# Designing a minibinder for a cyclic nucleotide-binding domain-containing protein from Myxococcota

Target sequence: MISTVERVLFLKGVDFFTEIPSELLVSVARLAVEERFDTGAVVLREGDEGDCLYLVVEGRVAVVFEGREVAHLGPKECIGEMSLLDAEPRSATVVASDPTLCLRVDREPFHDLLAEHPELARGLISVLSRRLRTMLRDQRQTLV

Starting binder: SNSLRRFLYFLLAQIKFAMKVFVKTSGSEEARDILDEFQYYADELLEAVARGDPENVRIALQKLLRVLERLLRQR

A model of the two together, with the target as the first chain:
């Protein structure tokens, strides 16, 4: 069992949560659920309705698209965050490549927290905007 | 490119959702106008990606970032 304090410290190191005030991270930590996956277990499957994200605490997962491993994710990386705010189908299958411990954040409890705290929504907009800005910089370098 | 378009679609959808929550919870009329502008340029971006038009992809991204910057400057 990972304590609330340990969860908050972990969340502070996760990019998706870097713009979230620490007092709200306590609330996120409290609603998170520990989940373990044996090697080969499917964490999420392409086409399924997205209703949560997973944060890798220990271990490693592989992102599989069209039967091929296209990426690997390890500790402090986020899986399925693209569905957390809006219920979108999973865009790829994710499989544990090692024994893996995750924290699961369910969409409905997170959405309830979001509805109470506009500063949480603002923080997420800031993080997502930074991702979009990174794409523009990468696009510019590709063209040059 | 198909993976880029899919990634952009989902990223833009997530930003739009967070903006909708912010508009609703803050009550800001300016934020609502900014959300409409975001949707316009998001559509332009996805269209430019579908056409394979890298110059207009870059332009639409720049406009989207300016729209988002305006929202984030509000307190």
């Amino acid at each position: 069992m990972i304590s609330t304090v340990e969860r908050v410290l972990f969340l502070k190191g996760v990019d998706f949560f870097t713009e979230i005030p620490s007092e709200l991270l306590v609330s996120v930590a409290r609603l998170a659920v520990e989940e373990r996956f044996d090697t080969g277990a499917v964490v999420l499957r392409e086409g399924d309705e997205g209703d949560c994200l997973y944060l890798v605490v220990e271990g490693r997962v592989a992102v599989v698209f069209e039967g091929r491993e296209v990426a690997h994710l390890g500790p402090k990386e986020c899986i399925g965050e693209m569905s957390l705010l809006d219920a979108e189908p999973r865009s790829a299958t994710v499989v544990a490549s090692d024994p893996t411990l995750c924290l699961r954040v369910d969409r409905e409890p997170f959405h309830d927290l979001l509805a109470e705290h506009p500063e949480l929504a603002r923080g997420l907009i800031s993080v997502l905007s930074r991702r979009l800005r990174t794409m523009l910089r990468d696009q510019r370098q590709t063209l040059v | 490119s198909n993976s880029l378009r899919r990634f952009l679609y989902f990223l833009l959808a997530q930003i739009k959702f967070a903006m909708k929550v912010f508009v609703k919870t803050s009550g800001s009329e300016e934020a609502r106008d900014i959300l409409d502008e975001f949707q316009y340029y998001a559509d332009e971006l996805l269209e430019a990606v579908a056409r394979g038009d890298p110059e207009n992809v870059r332009i639409a991204l720049q406009k989207l970032l300016r729209v988002l910057e305006r929202l984030l400057r509000q307190r």

All structures and binding effects described here are computed rather than measured.

## Design 1: F17→W

Substituting F17→W in the binder's first helix gives a poorer predicted binder. F17 rests against the target's L85, D86 and H111, whereas the tryptophan design cannot be placed reliably. The larger ring may not fit there. The starting design remains the baseline.

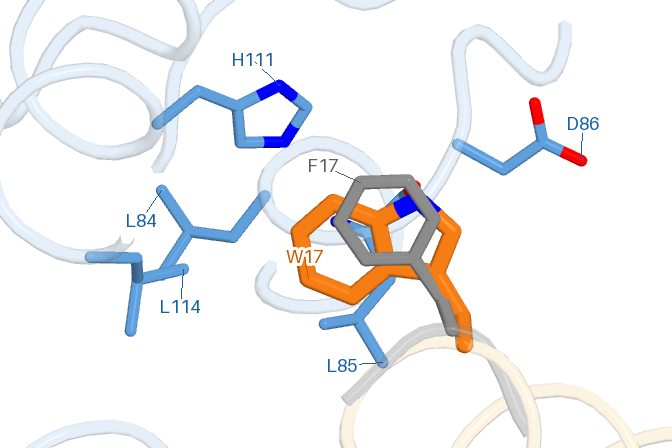
F17→W near the target's L85, D86 and H111, with the old side chain in gray, the new one in orange and target residues in blue. Here and below, any dashes link polar atoms that lie close in one sampled model; a bond that most other predictions lack is treated as absent in the text.

## Design 2: Q74→D

Q74→D, in the binder's C-terminal tail, leaves predicted binding about the same. Q74 makes a backbone hydrogen bond to the target's R122, which D74 only grazes. Neither that bond nor an added negative charge seems to matter much, and Q74 stays.

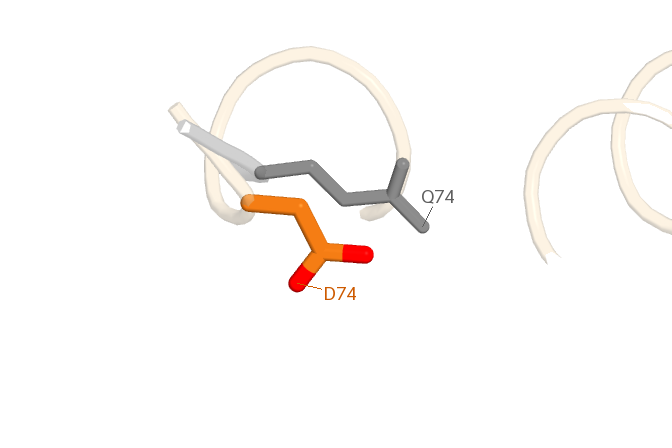
Q74→D, with no target residue close enough to be drawn.

## Design 3: L11→I and Q62→R

The calculation strongly disfavors L11→I with Q62→R. L11 lies against the target's L128, R131 and L132, while Q62, in the binder's third helix, meets L136. The new binding geometry is uncertain. Isoleucine's branch near the backbone or arginine's charge could be responsible, and neither is kept.

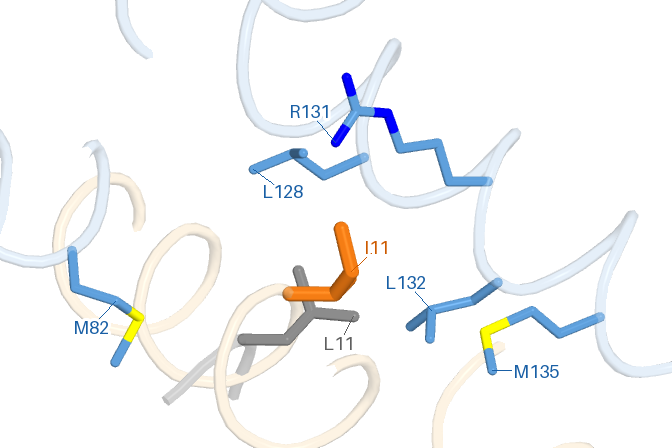
L11→I beside the target's L128, R131 and L132.

## Design 4: M19→W

M19→W makes a much poorer predicted binder. The flexible methionine touches the target's I125, but no dependable complex emerges with tryptophan. A rigid double ring is plausibly too bulky here, and the baseline stands.

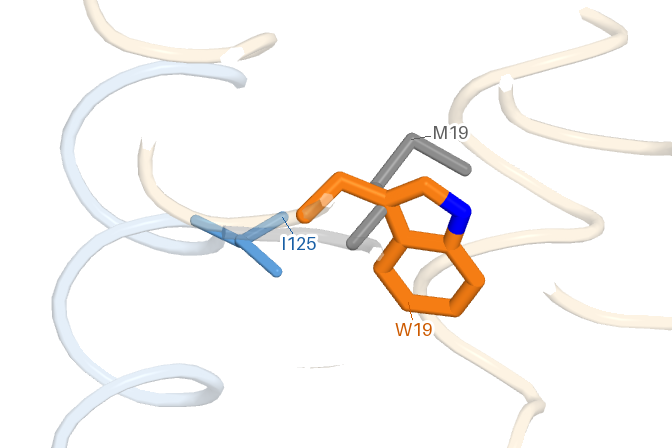
M19→W next to the target's I125.

## Design 5: I15→V and L64→I

Together, I15→V and L64→I are disfavored by the calculation. The original side chains contact the target's L128 and L132, respectively, and their replacements leave the binder's position unresolved. Shortening one and reshaping the other may loosen the hydrophobic fit, though their effects cannot be separated. Both are dropped.

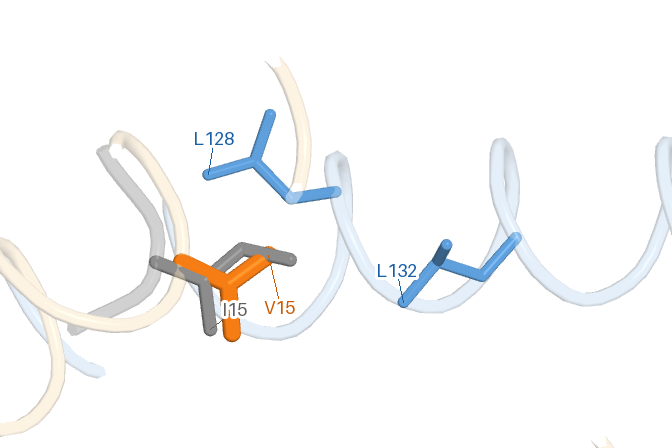
I15→V near the target's L128 and L132.

## Design 6: I15→L and F22→Y

With I15→L and F22→Y, the design is a better predicted binder. L15 keeps the contact with the target's L128 and adds I125. Y22 retains the target's P118 and R122 and also reaches A121 and I125, while the binder's F17 loses touch with D86.

Fuller coverage of this largely nonpolar helical surface probably helps, but either substitution could be responsible. Both enter the baseline.

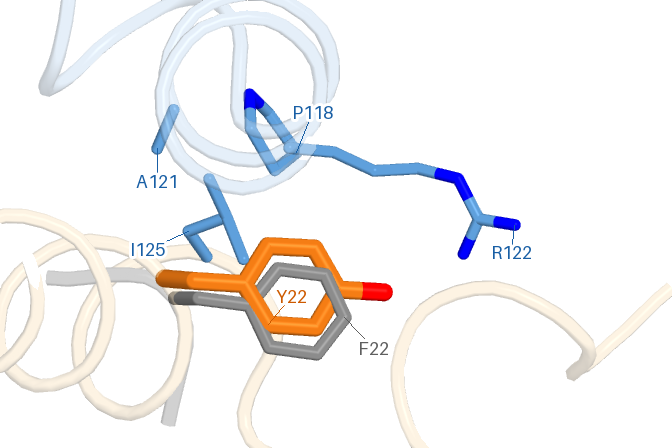
F22→Y among the target's P118, A121, R122 and I125.

## Design 7: L61→I

The calculation is essentially indifferent to L61→I. Both isomers sit against the target's L132 and L136, so this third-helix position seems to accept either hydrophobic shape. L61 is retained.

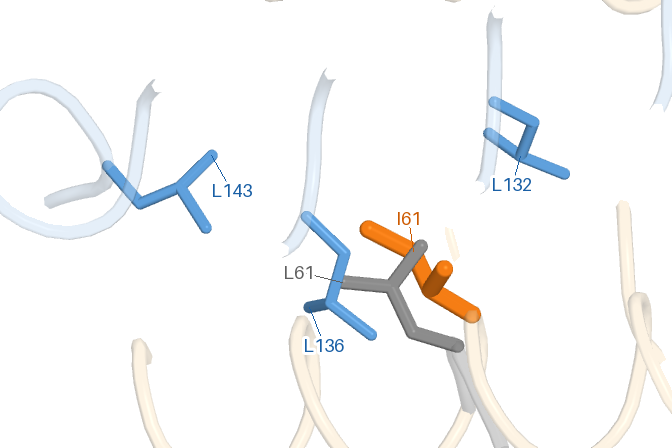
L61→I beside the target's L132 and L136.

## Design 8: A18→L

A18→L is strongly favored by the calculation. Alanine reaches only the target's I125, but leucine also meets L85, A121 and L124. It appears to fill a hydrophobic pocket between target helices that a methyl group leaves mostly empty.

Elsewhere, the binder's P54 gains the target's L143, while its L11 and V21 lose R131 and A121, respectively. This design becomes the baseline.

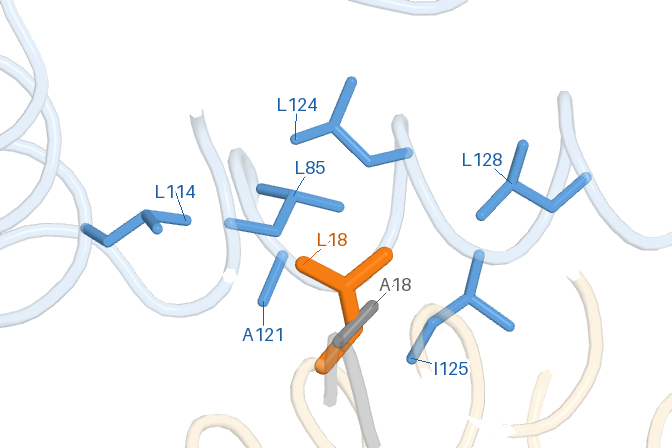
A18→L surrounded by the target's L85, A121, L124 and I125.

## Design 9: L15→F and L72→Q

Combining L15→F with L72→Q yields a much poorer predicted binder. F15 adds the target's S129 and L132 to I125 and L128, but the binder's L68 loses S129. Q72 keeps the backbone hydrogen bond to the target's R122 while giving up leucine's contacts with I125 and S126.

The ring may crowd the interface, or the polar glutamine may leave nonpolar surface uncovered. Touching more residues does not guarantee a better fit, and the baseline is unchanged.

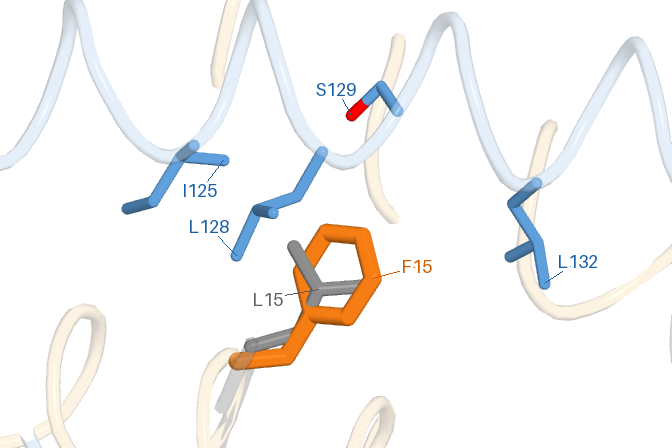
L15→F facing the target's I125, L128, S129 and L132.

## Design 10: F7→Y

The calculation favors F7→Y. Tyrosine preserves the contact with the target's M135 and extends to M82, and methionines make good partners for aromatic rings.

The binder's N-terminus also engages: S1 forms a backbone-to-backbone hydrogen bond with the target's T142, and L4 meets T142 and L143, although P54 loses L143. The gain may come from the longer side chain or these wider adjustments. Y7 joins the baseline.

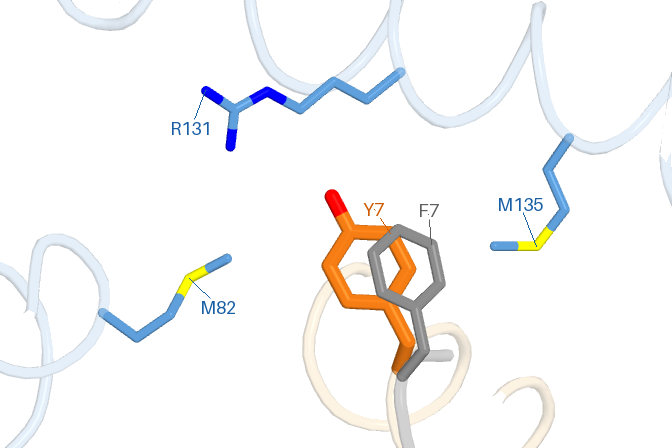
F7→Y near the target's M82 and M135.

## Design 11: F17→L and L68→I

F17→L paired with L68→I is a poorer predicted binder. L17 holds the target's L85 but loses H111, and I68 only brushes I125, S129 and L132, where leucine rested against S129.

Despite new contacts from the binder's L4 and L72, its T25 and L65 lose the target's A115 and L136, respectively, and its E69 loses a salt bridge to R133. Either substitution might unsettle the fit, and neither is carried forward.

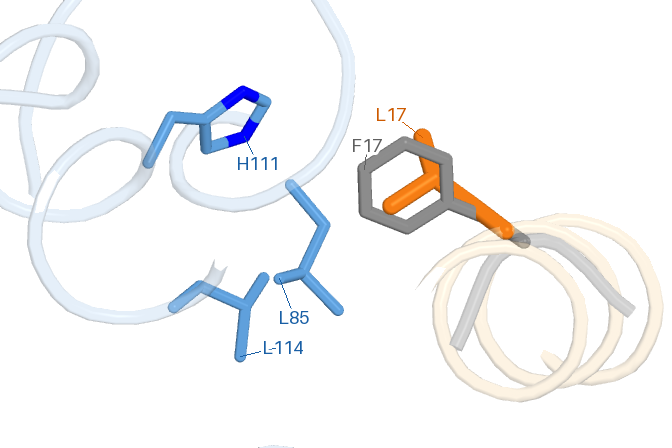
F17→L near the target's L85, H111 and L114.

## Design 12: F10→R

Predicted binding hardly moves with F10→R. Arginine keeps phenylalanine's contact with the target's M82, reaches E88 and forms a salt bridge with D86. The binder's Q14 also gains a hydrogen bond to D86, while S1 loses its bond to T142.

The charge suits this acidic patch, but the cost of shedding water may cancel the benefit. F10 stays.

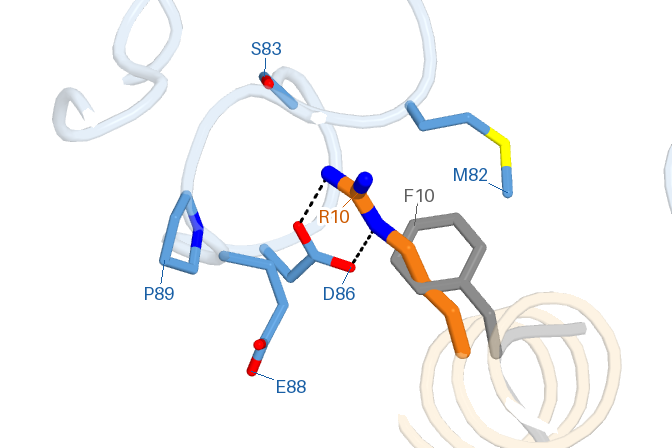
F10→R beside the target's M82, D86 and E88.

## Design 13: P54→A

P54→A is neither favored nor disfavored. Both residues, at the start of the binder's third helix, touch the target's terminal V144. The proline ring seems unnecessary for that contact, and the baseline stands.

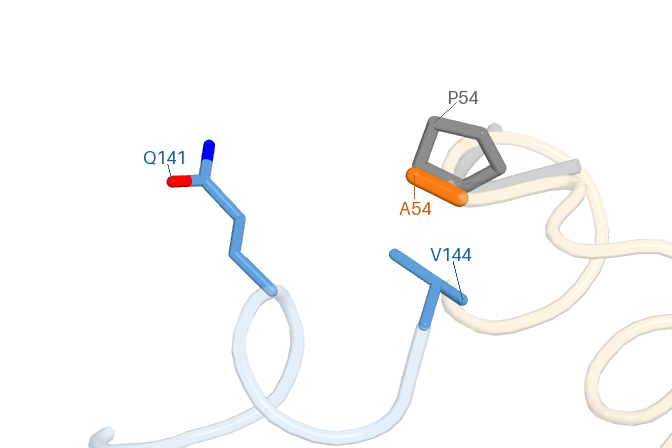
P54→A near the target's Q141 and V144.

## Design 14: Q14→N

Q14→N is about as good a predicted binder as the baseline. The shorter amide keeps the target's L85 but loses L128. The binder's L4 gains M135, and its L71 loses a backbone hydrogen bond to R122. These exchanges appear to matter little overall, so Q14 remains.

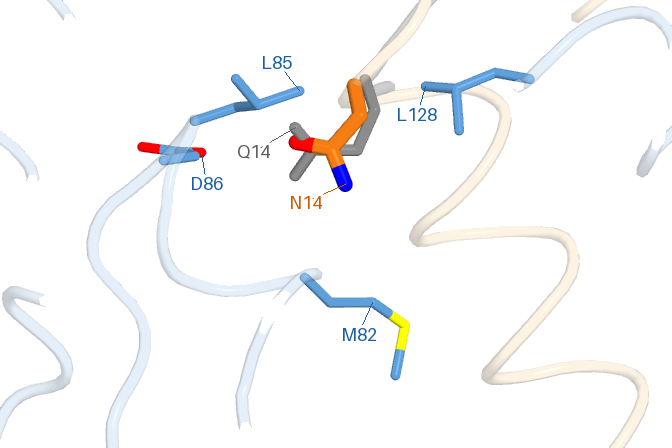
Q14→N near the target's L85 and L128.

## Design 15: F10→R and P54→A

Making F10→R and P54→A together leaves the prediction roughly level. R10 again contacts the target's M82 and E88 and pairs with D86, while A54 keeps V144. The binder's L4, L12 and Q14 gain contacts with M135, L132 and D86, respectively, to no evident advantage. Neither substitution is adopted.

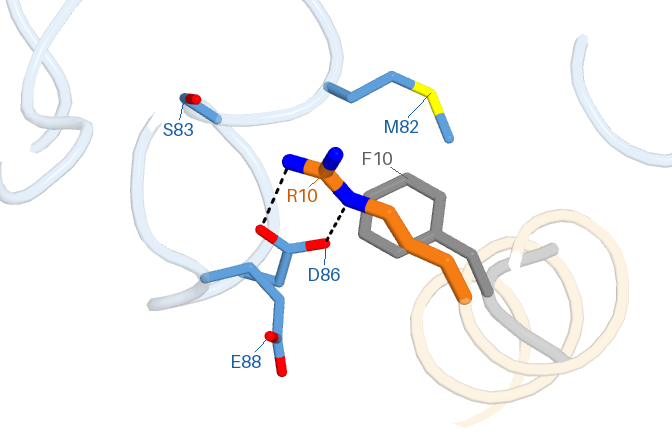
F10→R, from the paired substitution, beside the target's M82, D86 and E88.

## Design 16: V57→T and L61→I

V57→T with L61→I brings no clear change in predicted binding. The more polar T57 gives up the target's V144 and only skims Q139, while I61 keeps L132 and L136. The binder's S1 loses its bond to T142, and L4 loses Q139 and T142. Contacts at this end seem individually dispensable, and the baseline is retained.

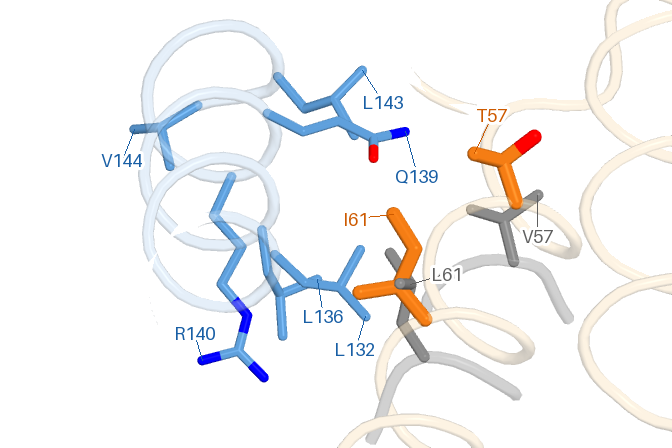
V57→T and L61→I near the target's L132, L136, Q139 and V144.

## The final binder

Design 10 is the best overall, carrying F7→Y, I15→L, A18→L and F22→Y. It is a much better predicted binder than the starting design, and its interface is modelled with confidence.

Final sequence: SNSLRRYLYFLLAQLKFLMKVYVKTSGSEEARDILDEFQYYADELLEAVARGDPENVRIALQKLLRVLERLLRQR

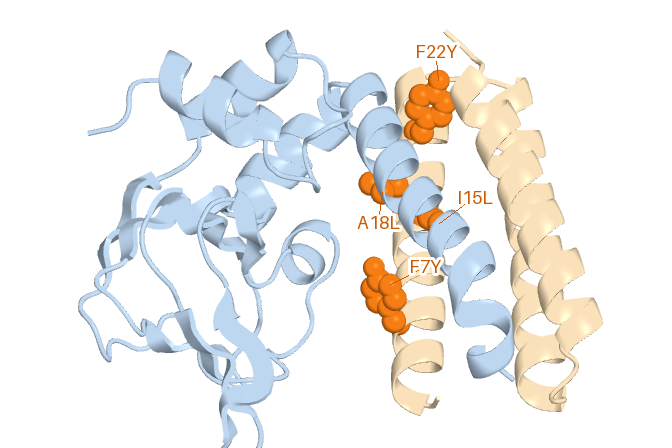
The final complex, with the target in pale blue, the binder in pale orange and side chains that differ from the start as orange spheres.

## What this target wants

The predictions favor a binder that covers the target's hydrophobic helical surface closely. On the binder's first helix, the clearest preference is leucine over alanine at 18, reaching toward the target's L85, A121, L124 and I125. Tyrosine is favored at 7, beside the target's M82 and M135. Leucine at 15 and tyrosine at 22 are favored as a pair. Leucine at 11, phenylalanine at 17 and methionine at 19 complete this face.

On the third helix, the modelled interface uses leucines at 61, 65, 68, 71 and 72 along the target's I125 to L136, with the binder's E69 paired to the target's R133. Isoleucine serves about as well at 61. Positions 10, 14, 54, 57 and 74 tolerate the substitutions tried, and a salt bridge to the target's D86 offers no predicted gain.

The calculations argue against tryptophan at binder positions 17 and especially 19. They also disfavor L11→I with Q62→R, I15→V with L64→I, L15→F with L72→Q, and F17→L with L68→I, without showing which member of each pair is responsible. Overall, they favor filling open hydrophobic space with a side chain of matching size and shape.